# Reading a minibinder interface, mutant by mutant

Our target is a gamma-glutamylcyclotransferase AIG2-like domain-containing protein from the Terrabacteria group: MNADIHVFVYGTLKPGEANFDRYCRNKVITSHRAYINGDLYHLPTCGYPGATHGTNKVQGFVLSFNNSAILIDLDELEDYDPQRQPAENDYTRELVTTHTPDRILQISAWAYFMTPQQIYQLNGILIPDGWWEG

Our starting binder has 80 residues: SRRRLSLADARREARRFERRARELSEKARRKEASPFVRRRMERRLEKAEKFIAEMFGGATELEVNRARVALEKFEALVLS

Structure prediction before any mutation:
Amino acid sequence: MNADIHVFVYGTLKPGEANFDRYCRNKVITSHRAYINGDLYHLPTCGYPGATHGTNKVQGFVLSFNNSAILIDLDELEDYDPQRQPAENDYTRELVTTHTPDRILQISAWAYFMTPQQIYQLNGILIPDGWWEG
Amino acid sequence: SRRRLSLADARREARRFERRARELSEKARRKEASPFVRRRMERRLEKAEKFIAEMFGGATELEVNRARVALEKFEALVLS
Repeated sequence: MNADIHVFVYGTLKPGEANFDRYCRNKVITSHRAYINGDLYHLPTCGYPGATHGTNKVQGFVLSFNNSAILIDLDELEDYDPQRQPAENDYTRELVTTHTPDRILQISAWAYFMTPQQIYQLNGILIPDGWWEG
Repeated sequence: SRRRLSLADARREARRFERRARELSEKARRKEASPFVRRRMERRLEKAEKFIAEMFGGATELEVNRARVALEKFEALVLS
């Protein structure tokens, strides 16, 4: 039996956004609203957001899967290669603590981050409430 | 989806994506962009071209979607 894989999504992979059906719908076991600590940015030069570590809250969902193979597909989508430097990737995948909105339950989940330098170079605009819509 | 397209259908889609990639590449050449953004454009095009080339030998729906997404990401940078 494989261990569950949790992924925190805040952009195009959220239920109702462009990539959920392509990558997640037929594989996701459960989903629930959650947030992580961080700063969320709109990227005017892209059709997707970016998040950094930070003091605000990034709102989204934890998606749960029963097979780690999902990470191969998501790393491909997010252009993350652990053998490359972060500046050469679109995102870097990190394990983070997620929180339910009532702050009672915490689940570790994978999330995709940009560096502050990448946000700057892509002219990121802070989204103060931490909720992105495509 | 792992459903496989016929070879003829996969090649038809690959040629369509290839034409779009060429169109976008011409626009990208004319676009003023920082070295950082230009490097991202190059990487996205390279990835799209790789996935498109693979489709000529046959493709599942997921493989077509990978190529489409790579091309869409390139397009977003080019047309922003």

The target's site offers an acidic stretch (Asp73, Glu76, Asp79, Asp90), loops bearing Arg22, Tyr23 and Thr45 through Tyr48, and a helical patch at Gln121 and Leu122. The binder faces it with helices 2 and 3.

Every structure and every effect on binding here comes from computation, not experiment. Each mutant is made from, and compared with, the best binder so far, the incumbent.

## 1. p.Glu72Gln

Binder Glu72, in helix 3, forms a salt bridge with target Arg22. Is predicted binding preserved, improved, or reduced following p.Glu72Gln?

Reduced. Gln72 finds no lasting partner, and binder Lys47 loses its bridge to target Glu76, although binder Asn65 gains a hydrogen bond to target Arg22. A neutral amide probably complements that arginine less well.

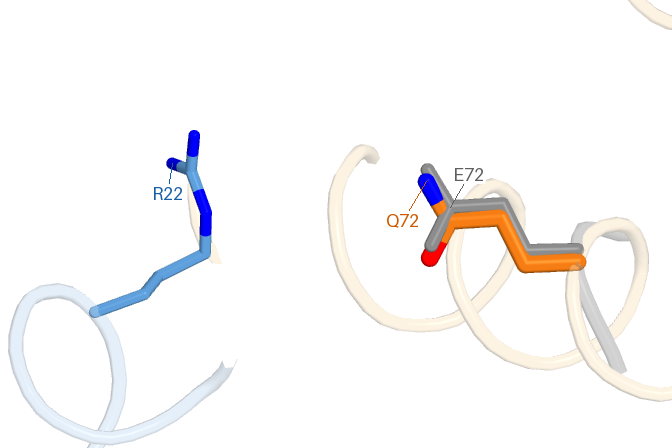
p.Glu72Gln beside target Arg22, with the old side chain gray, the new one orange and target residues blue. Each close-up shows one of several predicted models, with close polar atoms joined by dashes; the discussion ignores those that don't recur across predictions.

## 2. p.Phe36Gln, p.Arg40His, p.Arg66Gln

In binder helix 2, Phe36 rests against target Gln118, Gln121 and Leu122, while Arg40 bridges to target Asp90 and touches Leu122. Helix 3's Arg66 grazes target Tyr23 and Glu76. Does this mutant retain less predicted affinity than the incumbent?

Yes, far less. No reliable bound arrangement emerges, and we cannot apportion the blame.

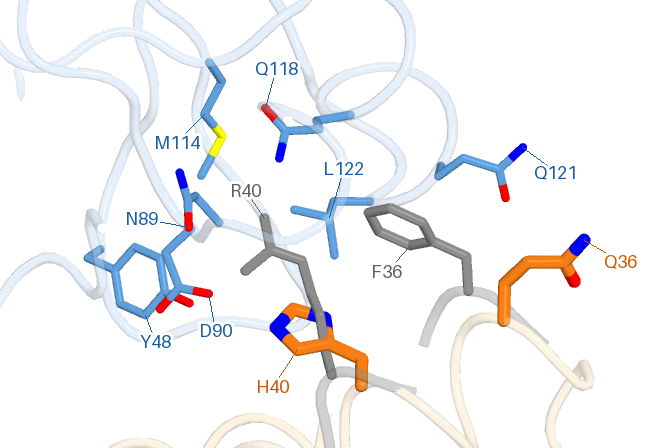
p.Arg40His and p.Phe36Gln overlaid on the incumbent's pose, near target Asp90, Gln121 and Leu122.

## 3. p.Phe36Thr, p.Val37Ser, p.Lys73Tyr

Beside binder Phe36, Val37 brushes target Gln121 and Leu122. Helix 3's Lys73 lies against target Tyr48 and hydrogen-bonds to the backbone of target Leu77. Would you expect these mutations to make the binder stick better?

No, predicted binding is much worse, with no convincing placement. Lost nonpolar packing may contribute, but no mutation is isolated.

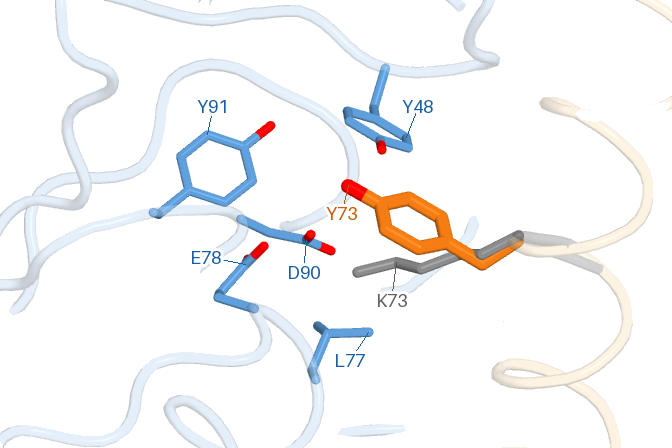
p.Lys73Tyr overlaid on the incumbent's pose, near target Tyr48, Leu77 and Asp90.

## 4. p.Phe36Gly

Now only binder Phe36 changes, giving up the ring that covers target Gln118, Gln121 and Leu122. Is modelled binding preserved, improved, or reduced?

Greatly reduced, and the binder's position becomes uncertain. The ring probably anchors helix 2 by burying nonpolar surface, though glycine may also loosen the helix itself.

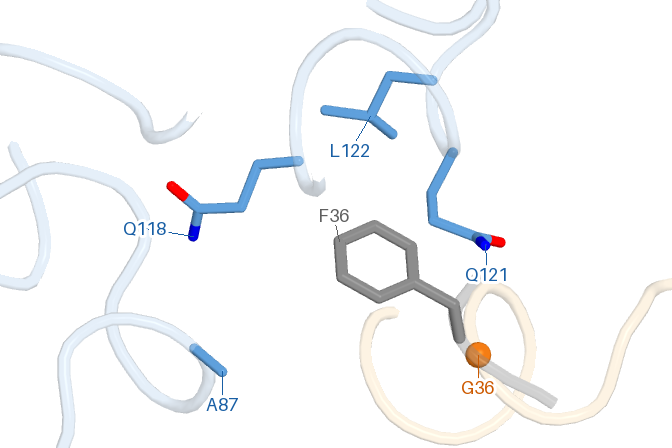
p.Phe36Gly overlaid on the incumbent's pose, near target Gln118, Gln121 and Leu122.

## 5. p.Arg40Ile, p.Gly57Gln

Binder Arg40 pairs with target Asp90, whereas Gly57, also in helix 2, has no regular partner. Does this mutant hold less computed affinity than the incumbent?

Yes, much less, without a trustworthy complex. Isoleucine cannot form a salt bridge, a plausible cause, although the mutation at 57 could matter too.

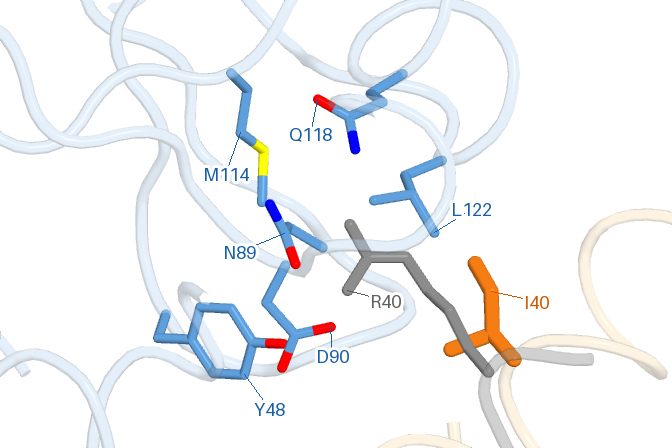
p.Arg40Ile near target Tyr48, Asp90 and Leu122.

## 6. p.Phe36Ala, p.Asn65Leu

Binder Phe36 covers the patch around target Leu122, and helix 3's Asn65 just reaches target Arg22. In your view, do alanine and leucine make the binder stick better?

No, predicted binding falls steeply, and the docking is unresolved. Alanine favors helices, so this suggests the ring itself matters, with Leu65 as a confounder.

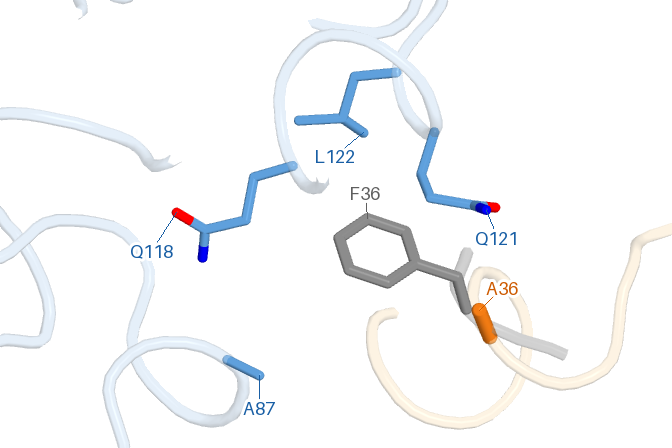
p.Phe36Ala overlaid on the incumbent's pose, beside target Gln118, Gln121 and Leu122.

## 7. p.Phe36Ser, p.Val69His

Binder Val69, in helix 3, leans on target Arg22, as binder Phe36 does on target Leu122. Is predicted binding preserved, improved, or reduced when both turn polar?

Sharply reduced, with no dependable structure to inspect. Serine presumably cannot replace the ring's packing, and histidine's share is unknown.

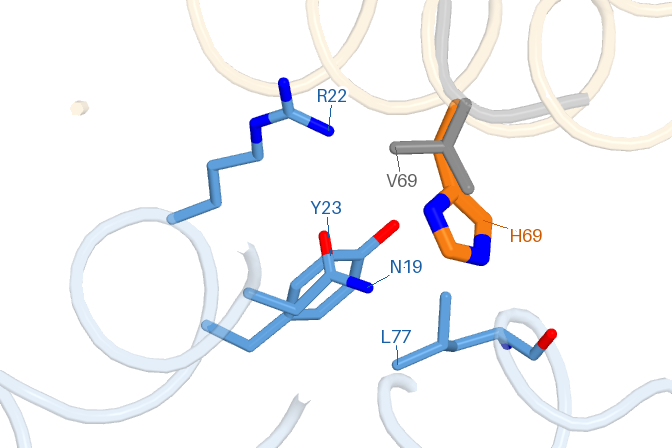
p.Val69His overlaid on the incumbent's pose, near target Arg22, Tyr23 and Leu77.

## 8. p.Arg40Lys, p.Arg44Gly, p.Lys73Leu

Helix 2's Arg40 and Arg44 both bridge to target Asp90, and binder Arg44 and Lys73 both contact target Tyr48. Does this mutant retain less predicted affinity than the incumbent?

Yes, it retains less. Lys40 keeps the bridge, Gly44 loses contact, and Leu73 meets target Cys46 and Gly47. The binder shifts, and its Lys47 lets go of target Glu76 and Asp79. Removing positive charges beside an acidic surface may be responsible.

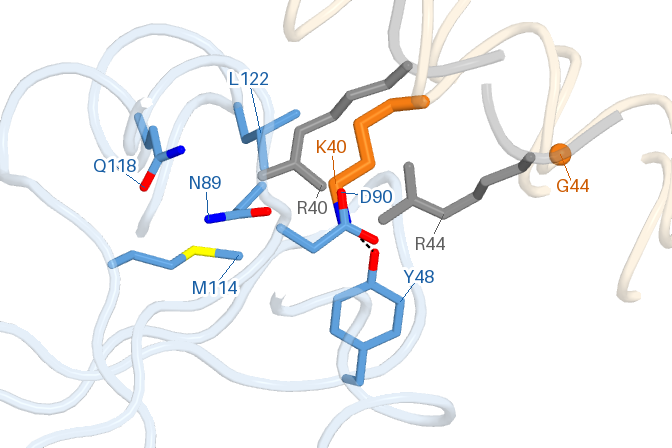
p.Arg40Lys and p.Arg44Gly near target Tyr48, Asp90 and Leu122.

## 9. p.Arg44His

Binder Arg44 hydrogen-bonds to target Tyr48 besides pairing with target Asp90. What do you think: does histidine make the binder stick better?

Yes, predicted binding improves, and this becomes the incumbent. His44 hydrogen-bonds to target Asp90, and binder Asn65 to target Arg22 and Tyr23, although binder Glu72 loses its salt bridge. A compact polar side chain may let the helices settle more comfortably.

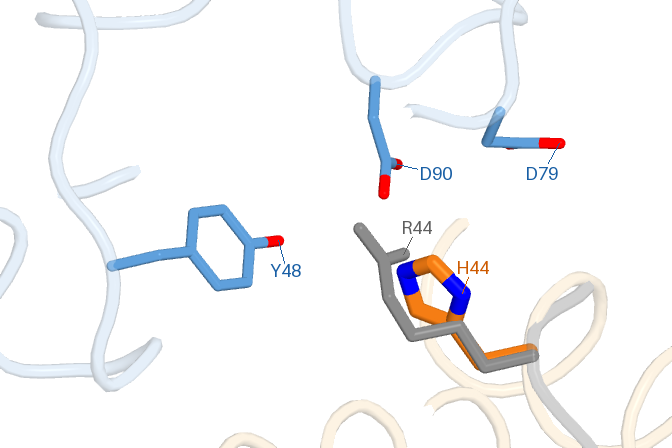
p.Arg44His near target Tyr48, Asp79 and Asp90.

## 10. p.Val37Ile, p.Arg40Lys

Binder Val37 skims target Gln121, while binder Arg40 engages target Asp90 and Leu122. Is computed binding preserved, improved, or reduced following these mutations?

Greatly improved, and both carry forward. Lys40 keeps both partners, and Ile37 lightly touches target Thr45, Gln121 and Leu122. Binder Phe36 and Arg43 shed some contacts, but binder Arg66 now bridges to target Asp73, and binder Val69 and Glu72 engage target Arg22. Helix 3 may be better seated, though neither mutation earns the credit alone.

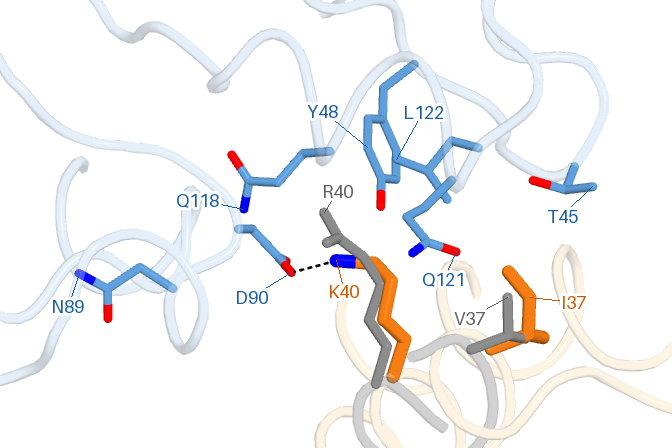
p.Arg40Lys and p.Val37Ile near target Thr45, Asp90, Gln121 and Leu122.

## 11. p.Arg2Phe, p.Arg66Lys, p.Ala76His

Arg2, in a binder loop, makes no persistent contact. In helix 3, Arg66 meets target Asp73 and Glu76, and Ala76 sits against target Cys46. Does this mutant retain less predicted affinity than the incumbent?

No, it holds more, and all three mutations stay. Phe2 nestles against target Arg22, Tyr23 and Lys27. Lys66 keeps the bridge to target Asp73 and touches Tyr23, while His76 covers target Cys46 and Gly47. Together they probably bury more surface.

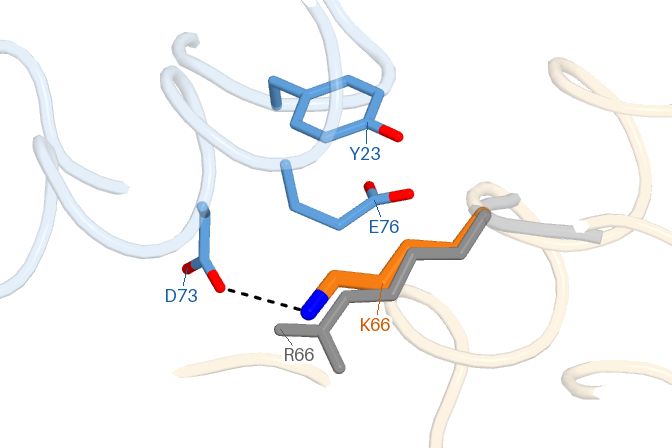
p.Arg66Lys near target Tyr23, Asp73 and Glu76.

## 12. p.Phe36Glu, p.Asn65Thr, p.Val69Trp

Binder Phe36 covers target Gln121 and Leu122. Binder Asn65 hydrogen-bonds to target Arg22's backbone, and binder Val69 contacts target Arg22 and Leu77. Would you say this mutant sticks better?

No, modelled binding is far worse, with no credible placement. A charge against leucine or crowding by tryptophan could each contribute.

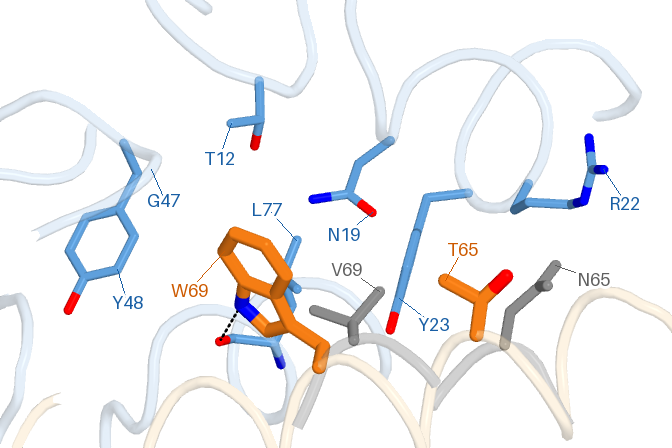
p.Val69Trp and p.Asn65Thr near target Arg22, Tyr23 and Leu77.

## 13. p.His44Arg, p.Val69Arg

Binder His44 now only grazes target Tyr48 and Asp90, while binder Val69 rests on target Arg22 and Leu77. Is predicted binding preserved, improved, or reduced with arginine at both?

Heavily reduced, even though Arg44 bridges to target Asp79 and Asp90. Arg69 touches target Leu77 but leaves Arg22, and binder Asn65 loses its backbone hydrogen bond. Repulsion from target Arg22 may add to the cost of giving up His44.

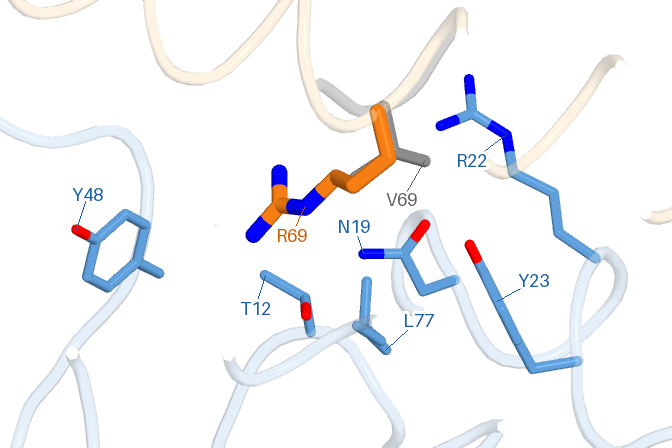
p.Val69Arg near target Arg22, Tyr23 and Leu77.

## 14. p.Arg43Trp, p.Leu62Phe

Helix 2's Arg43 bridges to target Asp79 while lying near the like-charged target Arg84. Helix 3's Leu62 touches target Tyr23. Does this mutant retain less computed affinity than the incumbent?

Yes, less. Trp43 hydrogen-bonds to target Asp79, and Phe62 reaches target Tyr23 and Asp73, but binder Phe2 and Lys66 both lose that tyrosine. The missing salt bridge or crowding around the tyrosine may explain it.

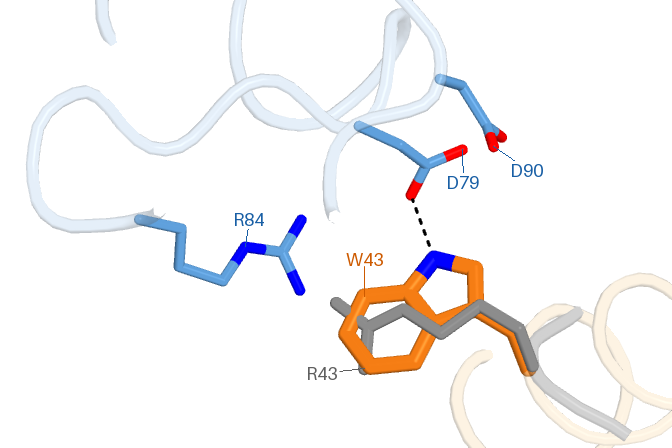
p.Arg43Trp near target Asp79, Arg84 and Asp90.

## 15. p.Phe2Tyr, p.Phe36Asn, p.Glu72His

Binder Phe2 lies along target Arg22, Tyr23 and Lys27, binder Phe36 covers target Gln121 and Leu122, and binder Glu72 pairs with target Arg22. What is your guess: does this mutant stick better?

No, predicted binding drops severely, leaving the complex ill-defined. Losing Phe36 is the likeliest cause, given the glycine mutant, but the other mutations may contribute.

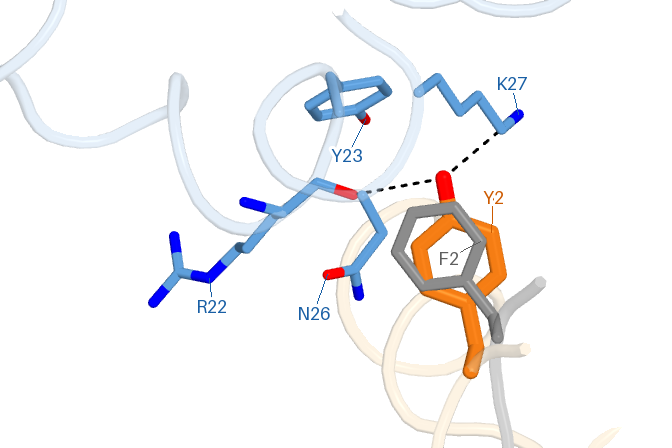
p.Phe2Tyr near target Arg22, Tyr23, Asn26 and Lys27.

## 16. p.Glu72Asp

Binder Glu72 bridges to target Arg22, and aspartate offers the same charge on a shorter arm. Is predicted binding preserved, improved, or reduced?

Reduced. Asp72 keeps the bridge, so the contacts do not explain the loss. Perhaps glutamate's reach allows better geometry.

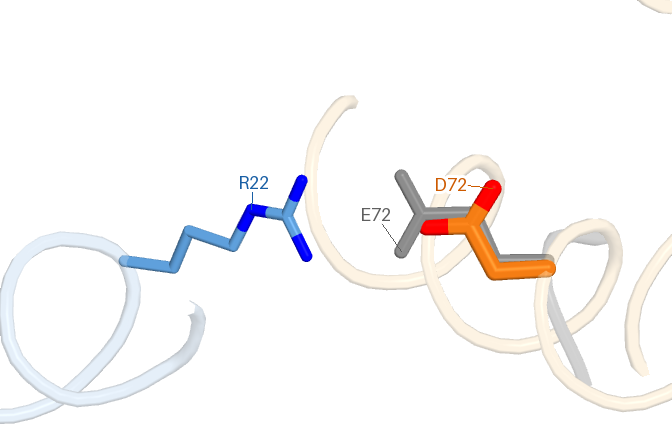
p.Glu72Asp beside target Arg22.

## What does this target want?

The best design carries p.Arg2Phe, p.Val37Ile, p.Arg40Lys, p.Arg44His, p.Arg66Lys and p.Ala76His, and is predicted to bind far better than the start: SFRRLSLADARREARRFERRARELSEKARRKEASPFIRRKMERHLEKAEKFIAEMFGGATELEVNKARVALEKFEHLVLS

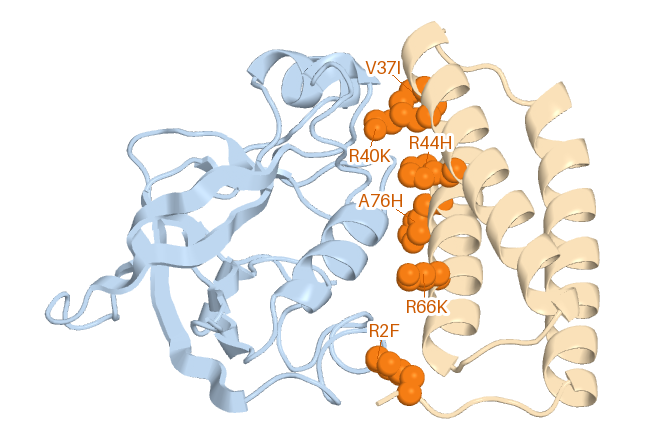
The final complex, with the target pale blue, the binder pale orange and side chains that differ from the start as orange spheres.

On binder helix 2, the predictions favor Phe36 against target Gln121 and Leu122, and positive side chains at 40, 43 and 47 facing target Asp90, Asp79 and Glu76. They prefer histidine to arginine at 44, and favor Ile37 and Lys40 as a pair.

Around target Arg22 and Tyr23, they favor a binder with small, nonpolar Val69 and with glutamate at 72 over glutamine or aspartate. Binder Phe2, Lys66 and His76 are favored as a group, apparently for broader packing. Binder Lys73 stays against target Tyr48, though it is never changed alone.

The predictions argue against small or polar residues at 36: every such mutant fares far worse, although only glycine is tried alone. More tentatively, they disfavor bulk or positive charge at 69 and loss of charge at 40 or 43. Extra salt bridges by themselves do not guarantee stronger predicted binding.